User: The target is an EF-hand domain-containing protein: MMCMRDEAAKRVELVFSLFDANGNGVIDSDDFDLMTDRVVAAAAGSDDSAKAAVRAAFRRYWTTLATELDADGDGVITVEEFRPFVLDPERFGPTIAEFARALSALGDPDGDGLIERPLFVALMKAIGFEEANIHALFDAFAPDAADRITVAAWASGIEDYYAPDLAGIPGDRLVAARTV

The starting binder is: SSPKTQKIIRTFERQMAEIEAWLAKLLRALAETTSPKKREKLIAAIISTIDDMTRVIKLFFLRMKKRMEKEQQ

Where do they meet?

Expert: Two binder helices lie across target helices and loops. The target offers acidic patches around Asp28–Asp33 and Asp70–Asp74, basic Arg55, Arg59 and Arg60, and small residues such as Ala52 and Ala56. Every structure, gain, loss and tie described here is computed rather than measured.

User: Is binding preserved in the p.Trp22Phe/p.Lys25Glu/p.Lys41Arg candidate?

Expert: No, predicted binding falls sharply. Binder Trp22 covers target Asp48, Lys51, Ala52 and Arg55; the smaller Phe reaches only Ala52. Glu25 loses lysine's contact with target Asp48, plausibly through repulsion. Arg41 gains a salt bridge to target Asp47, evidently too little to compensate.

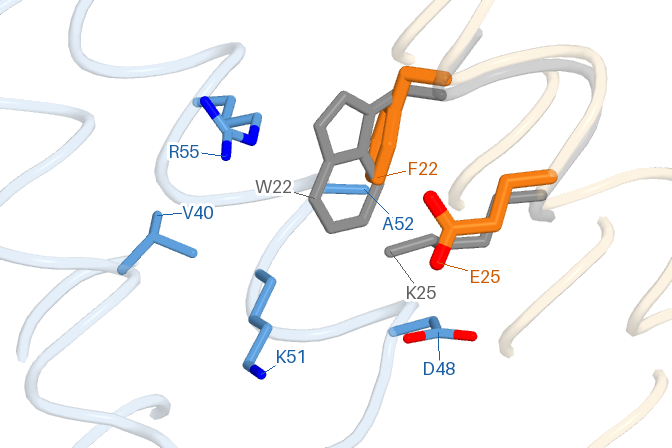
Replacements p.Trp22Phe/p.Lys25Glu near target Asp48, Lys51, Ala52 and Arg55, with old side chains gray, new ones orange and target residues blue. Each close-up shows one of several predicted models, with close polar atoms joined by dashes; the text counts only contacts that most of the models share.

User: Does binding drop with p.Arg55His/p.Arg63Glu?

Expert: Yes, steeply in the prediction, leaving no reliable pose. Binder Arg55 rests against target Arg60 despite their like charges, and histidine may lack the reach. Glu63 would bring negative charge near target Asp70 and Asp74. Either could be responsible.

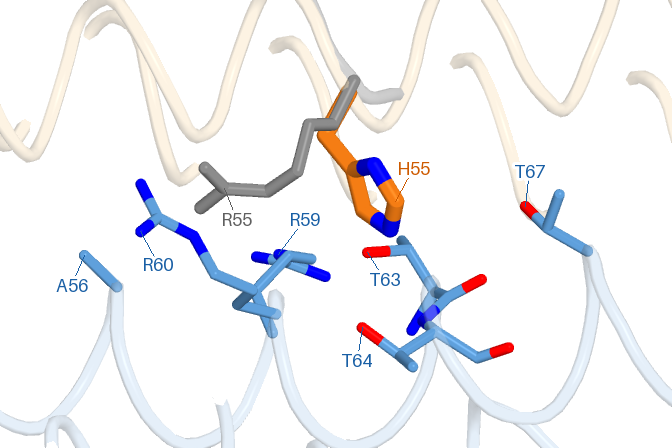
Replacement p.Arg55His, overlaid on the earlier pose, near target Arg60 and Thr63.

User: Give me a call on p.Gln15Arg/p.Leu26Ile/p.Arg55Asn: keep, cut, or indifferent?

Expert: Cut; predicted binding is far worse, with no trustworthy placement. Binder Gln15 hydrogen-bonds to target Ser29 and Asp33 but also touches Arg59, which might repel an arginine. Ile26 reshapes a side chain lying on target Asp48 and Ala52, and Asn55 shortens the one meeting Arg60.

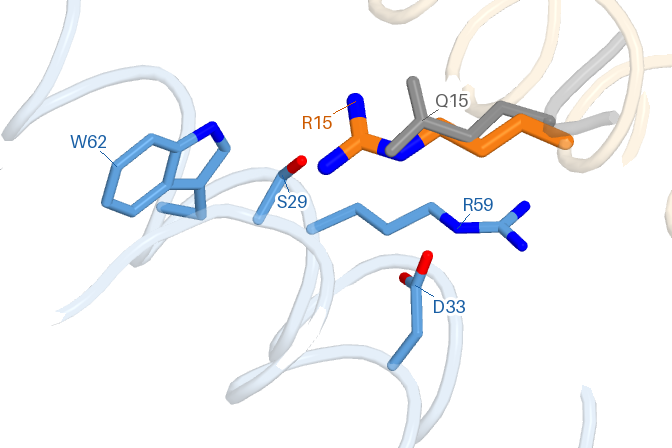
Replacement p.Gln15Arg near target Ser29, Asp33 and Arg59.

User: Does p.Arg14Met/p.Val56Tyr hurt or help?

Expert: It hurts predicted binding badly, and the pose becomes uncertain. Neutral methionine cannot reproduce binder Arg14's salt bridges to target Asp30 and Asp33. Tyrosine may also be too bulky where Val56 meets target Arg59.

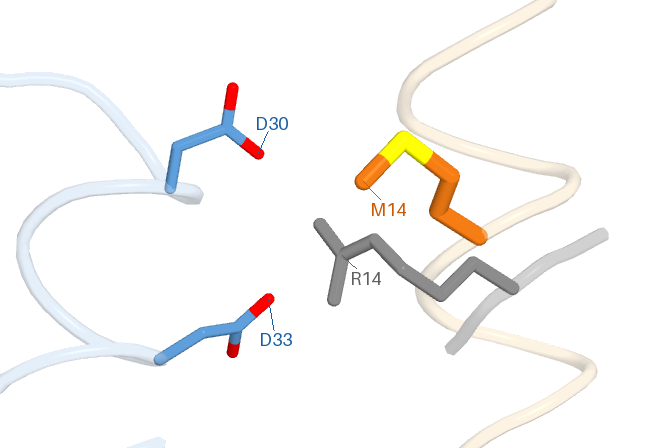
Replacement p.Arg14Met near target Asp30 and Asp33.

User: Is p.Ser48Ala a weaker or stronger partner?

Expert: Stronger, by prediction, so it becomes the running best. Binder Ser48 grazes target Ala56 and Glu98; alanine grazes just Ala56, while binder Arg55 gains contact with target Thr63. These small shifts explain little, though alanine may stabilize the helix and suit its nonpolar neighbor.

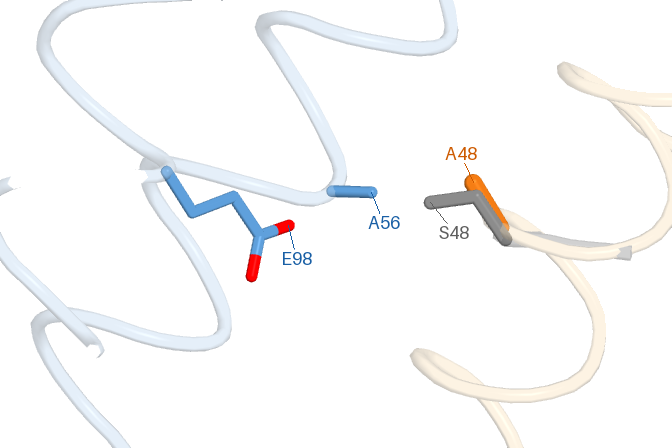
Replacement p.Ser48Ala near target Ala56 and Glu98.

User: Does binding survive p.Trp22Lys/p.Val56Asn/p.Lys66Ser?

Expert: No, it is predicted to be much reduced, without a dependable pose. The binder gives up its broad ring at 22 and its nonpolar contact with target Arg59. Serine is also probably too short to copy Lys66, which hydrogen-bonds to target Asp70's backbone and lies along Ala71–Gly73.

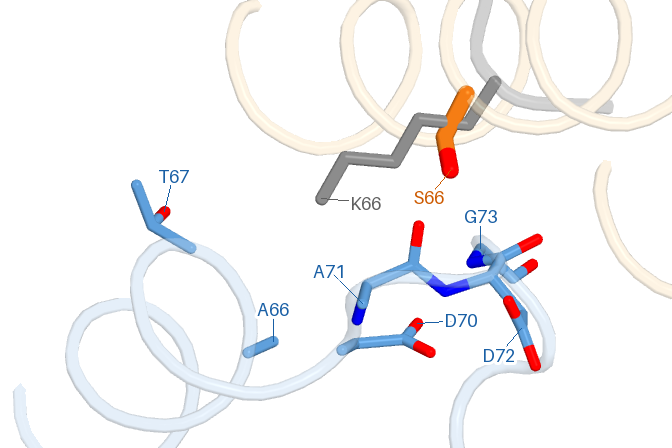
Replacement p.Lys66Ser, overlaid on the earlier pose, near target Asp70–Gly73.

User: Judge p.Lys25Thr/p.Arg55Lys: does binding drop?

Expert: Yes, the model shows a large drop. Binder Thr25 only brushes target Asp48, which lysine lies against. Lys55 retains the contact and like charge with target Arg60 but loses Thr63. Binder Glu18 also loses its salt bridge to the target's own Arg55.

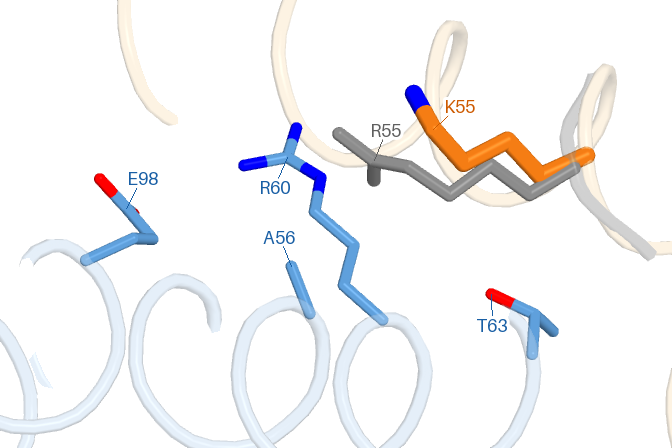
Replacement p.Arg55Lys near target Arg60 and Thr63.

User: Keep, cut, or indifferent on p.Gln15Phe/p.Glu18Asp?

Expert: Keep; predicted binding improves, and both replacements join the running best. Binder Phe15 trades glutamine's hydrogen bonds for packing against target Ser29, Arg59 and Trp62. The shorter Asp18 retains salt bridges to target Arg55 and Arg59 while escaping the nearby negative charges of Asp33 and Asp37. Both plausibly contribute, but neither is isolated.

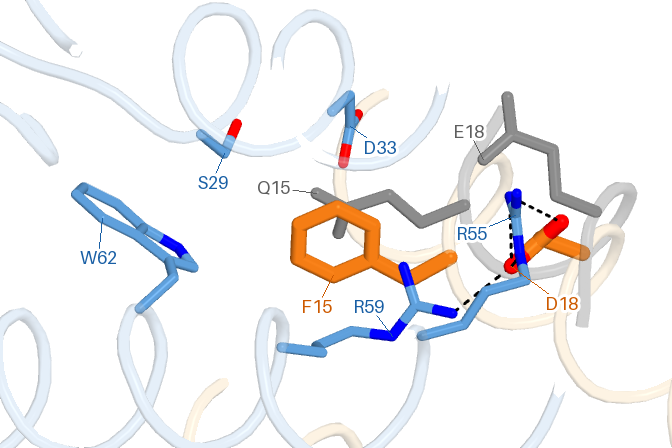
Replacements p.Gln15Phe/p.Glu18Asp near target Ser29, Asp33, Arg55, Arg59 and Trp62.

User: Say whether p.Ile8Leu/p.Leu42Phe/p.Asp52Leu hurts or helps.

Expert: It hurts greatly in the model, which finds no convincing pose. Binder Ile8 has no lasting target contact, and Leu42 only skims target Ser49. Leucine at 52 cannot form aspartate's salt bridge to target Arg59, a plausible but unseparated cause.

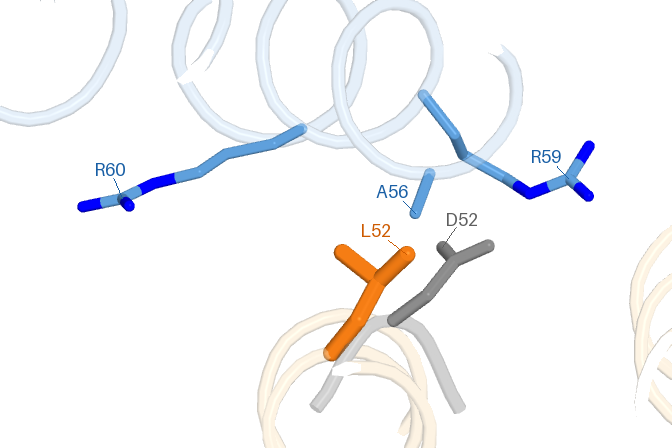
Replacement p.Asp52Leu, overlaid on the earlier pose, near target Ala56, Arg59 and Arg60.

User: Is p.Thr49Leu/p.Lys70Val weaker or stronger?

Expert: Apparently neither, as computed, so the running best stands. Binder Leu49 brushes target Ala56 as well as Ala52, while Val70 touches target Asp72 more lightly than lysine. Binder Lys7 gains a salt bridge to target Asp28, and Arg67 a hydrogen bond to Asp72's backbone, without net benefit.

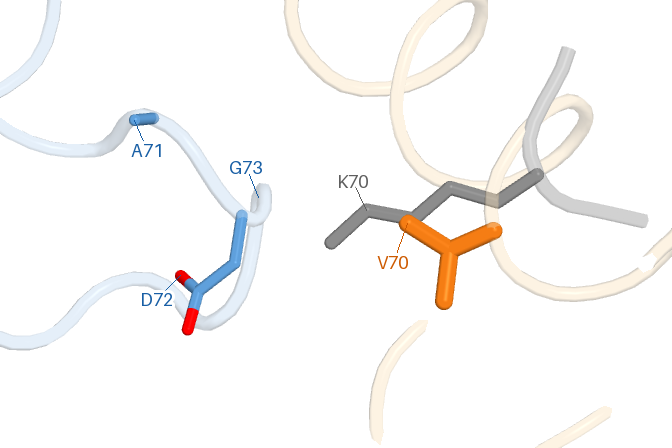
Replacement p.Lys70Val near target Ala71, Asp72 and Gly73.

User: Is binding preserved with p.Arg55Gln/p.Leu62Ser/p.Lys70Ser?

Expert: No, expected binding is far lower. Binder Gln55 removes the charge clash with target Arg60 but scarcely reaches it. The serines lose touch with target Thr67 and Asp72, respectively. Shorter side chains seem to leave this helix poorly supported.

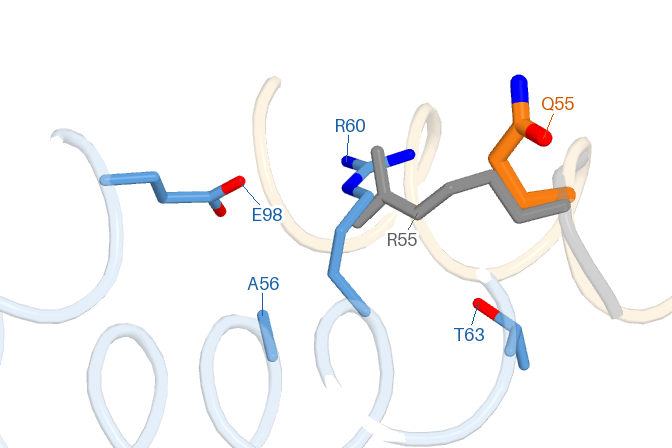
Replacement p.Arg55Gln near target Arg60 and Thr63.

User: Does binding drop with p.Ile8Asn?

Expert: Yes, predicted binding plunges, and no pose is reliable. The contacts don't explain this, since binder Ile8 holds nothing steadily on the target. Its branched, nonpolar shape may support the binder's own fold.

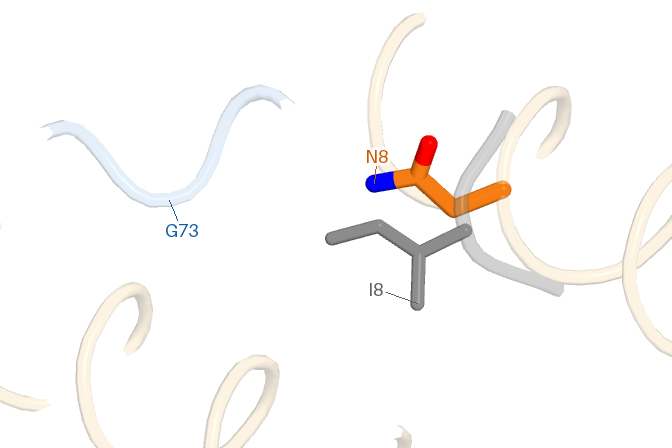
Replacement p.Ile8Asn, overlaid on the earlier pose, near target Gly73.

User: What's the call on p.Ile19Val/p.Leu26Met/p.Arg55Lys?

Expert: Cut; modelled binding worsens greatly, with the placement unresolved. Binder Ile19 lightly touches target Arg59, Leu26 sits on Asp48 and Ala52, and binder Arg55 meets Arg60. These conservative replacements may together spoil the fit, but the blame cannot be divided.

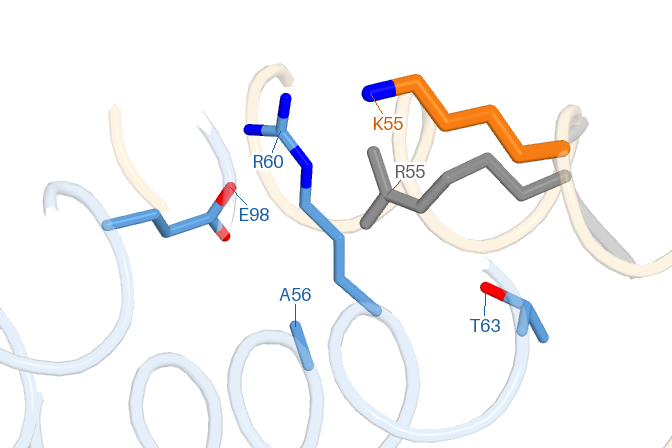
Replacement p.Arg55Lys, overlaid on the earlier pose, near target Arg60 and Thr63.

User: Does p.Thr49Leu/p.Arg63Gln/p.Lys70Val hurt or help?

Expert: It helps predicted binding, and all three enter the running best. Binder Gln63 exchanges arginine's salt bridge to target Asp70 for a hydrogen bond. Leu49 skims target Ala52 and Ala56, Val70 rests on Asp72, and binder Arg67 engages Asp72's backbone and Gly73. The other two replacements were neutral as a pair, so Gln63 makes the difference in this setting, perhaps by letting the helix settle against the loop.

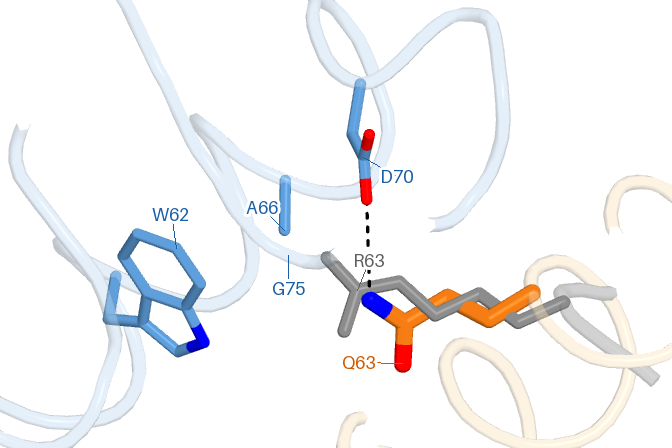
Replacement p.Arg63Gln near target Ala66, Asp70 and Gly75.

User: Is p.Phe15Tyr a weaker or stronger partner?

Expert: Neither, the prediction suggests, so Phe15 stays. Tyrosine hydrogen-bonds to target Asp33 and still meets Arg59, but gives up packing on Ser29 and Trp62. Binder Arg14 and Gln63 lose hydrogen bonds while Lys7 gains a salt bridge to target Asp30, apparently an even trade.

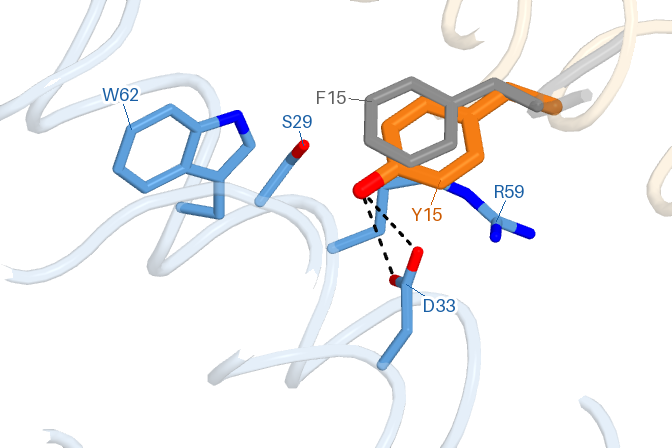
Replacement p.Phe15Tyr near target Ser29, Asp33, Arg59 and Trp62.

User: Does binding hold up with p.Lys4Glu/p.Lys25Gln/p.Leu59Arg?

Expert: No, predicted binding is much weaker, and the pose changes. Binder Lys4 and Lys25 originally touch target Asp74 and Asp48, and Leu59 covers Thr63, Ala66 and Thr67. The new Arg59 instead pairs with target Asp33 and Asp37, while Glu4 moves to Asn22 and Gln25 toward Pro118. Altered charges may draw the binder off its site.

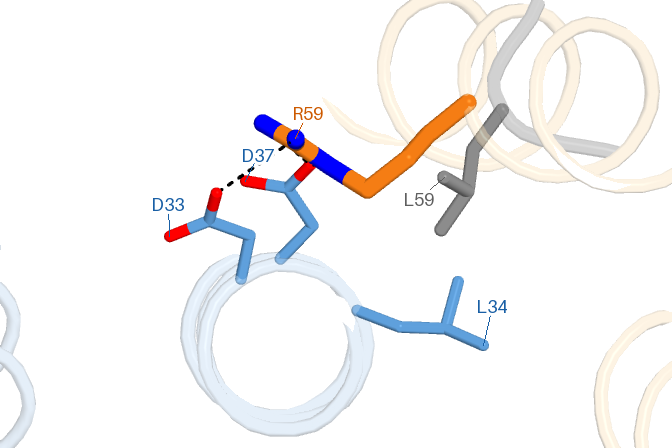
Replacement p.Leu59Arg near target Asp33, Leu34 and Asp37, with the old binder overlaid on the new pose.

User: Which design is best overall?

Expert: The one carrying p.Gln15Phe/p.Glu18Asp/p.Ser48Ala/p.Thr49Leu/p.Arg63Gln/p.Lys70Val, predicted to bind far better than the start, with a confidently modelled interface: SSPKTQKIIRTFERFMADIEAWLAKLLRALAETTSPKKREKLIAAIIALIDDMTRVIKLFFLQMKKRMEVEQQ

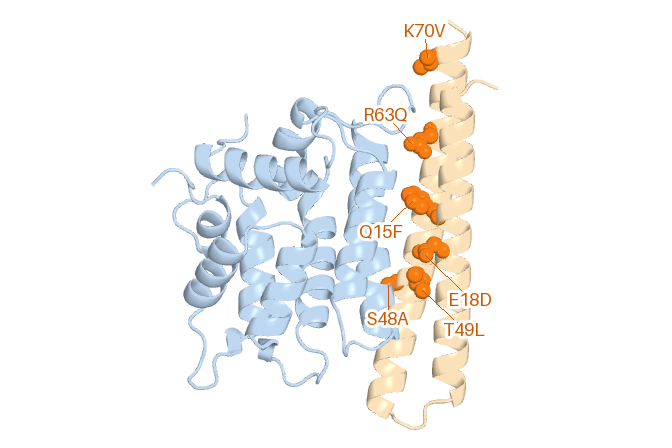
The final complex, with the target pale blue, the binder pale orange and side chains differing from the start as orange spheres.

User: What does this target want from a binder?

Expert: The predictions favor matched charges around close packing. On the binder's first helix, that means basic Lys7 and Arg14 facing the target's Asp28–Asp33 patch, Phe or Tyr at 15 against target Arg59, and Trp22, Lys25 and Leu26 over target Asp48 and Ala52. Binder Asp18 and Asp52 supply negative charge for target Arg59.

On the second helix, they favor small Ala48, nonpolar Val56 and Leu59, and neutral, hydrogen-bonding Gln63, with long Lys66 and Arg67 reaching the backbone of the target's acidic loop. Binder positions 49 and 70 tolerate nonpolar side chains.

They disfavor asparagine in place of binder Ile8, shrinking Trp22 and placing acids opposite target aspartates. Every candidate replacing binder Arg55 also fares much worse despite its like-charged neighbor. Apart from Ile8, these warnings come from combined replacements, so individual blame remains uncertain.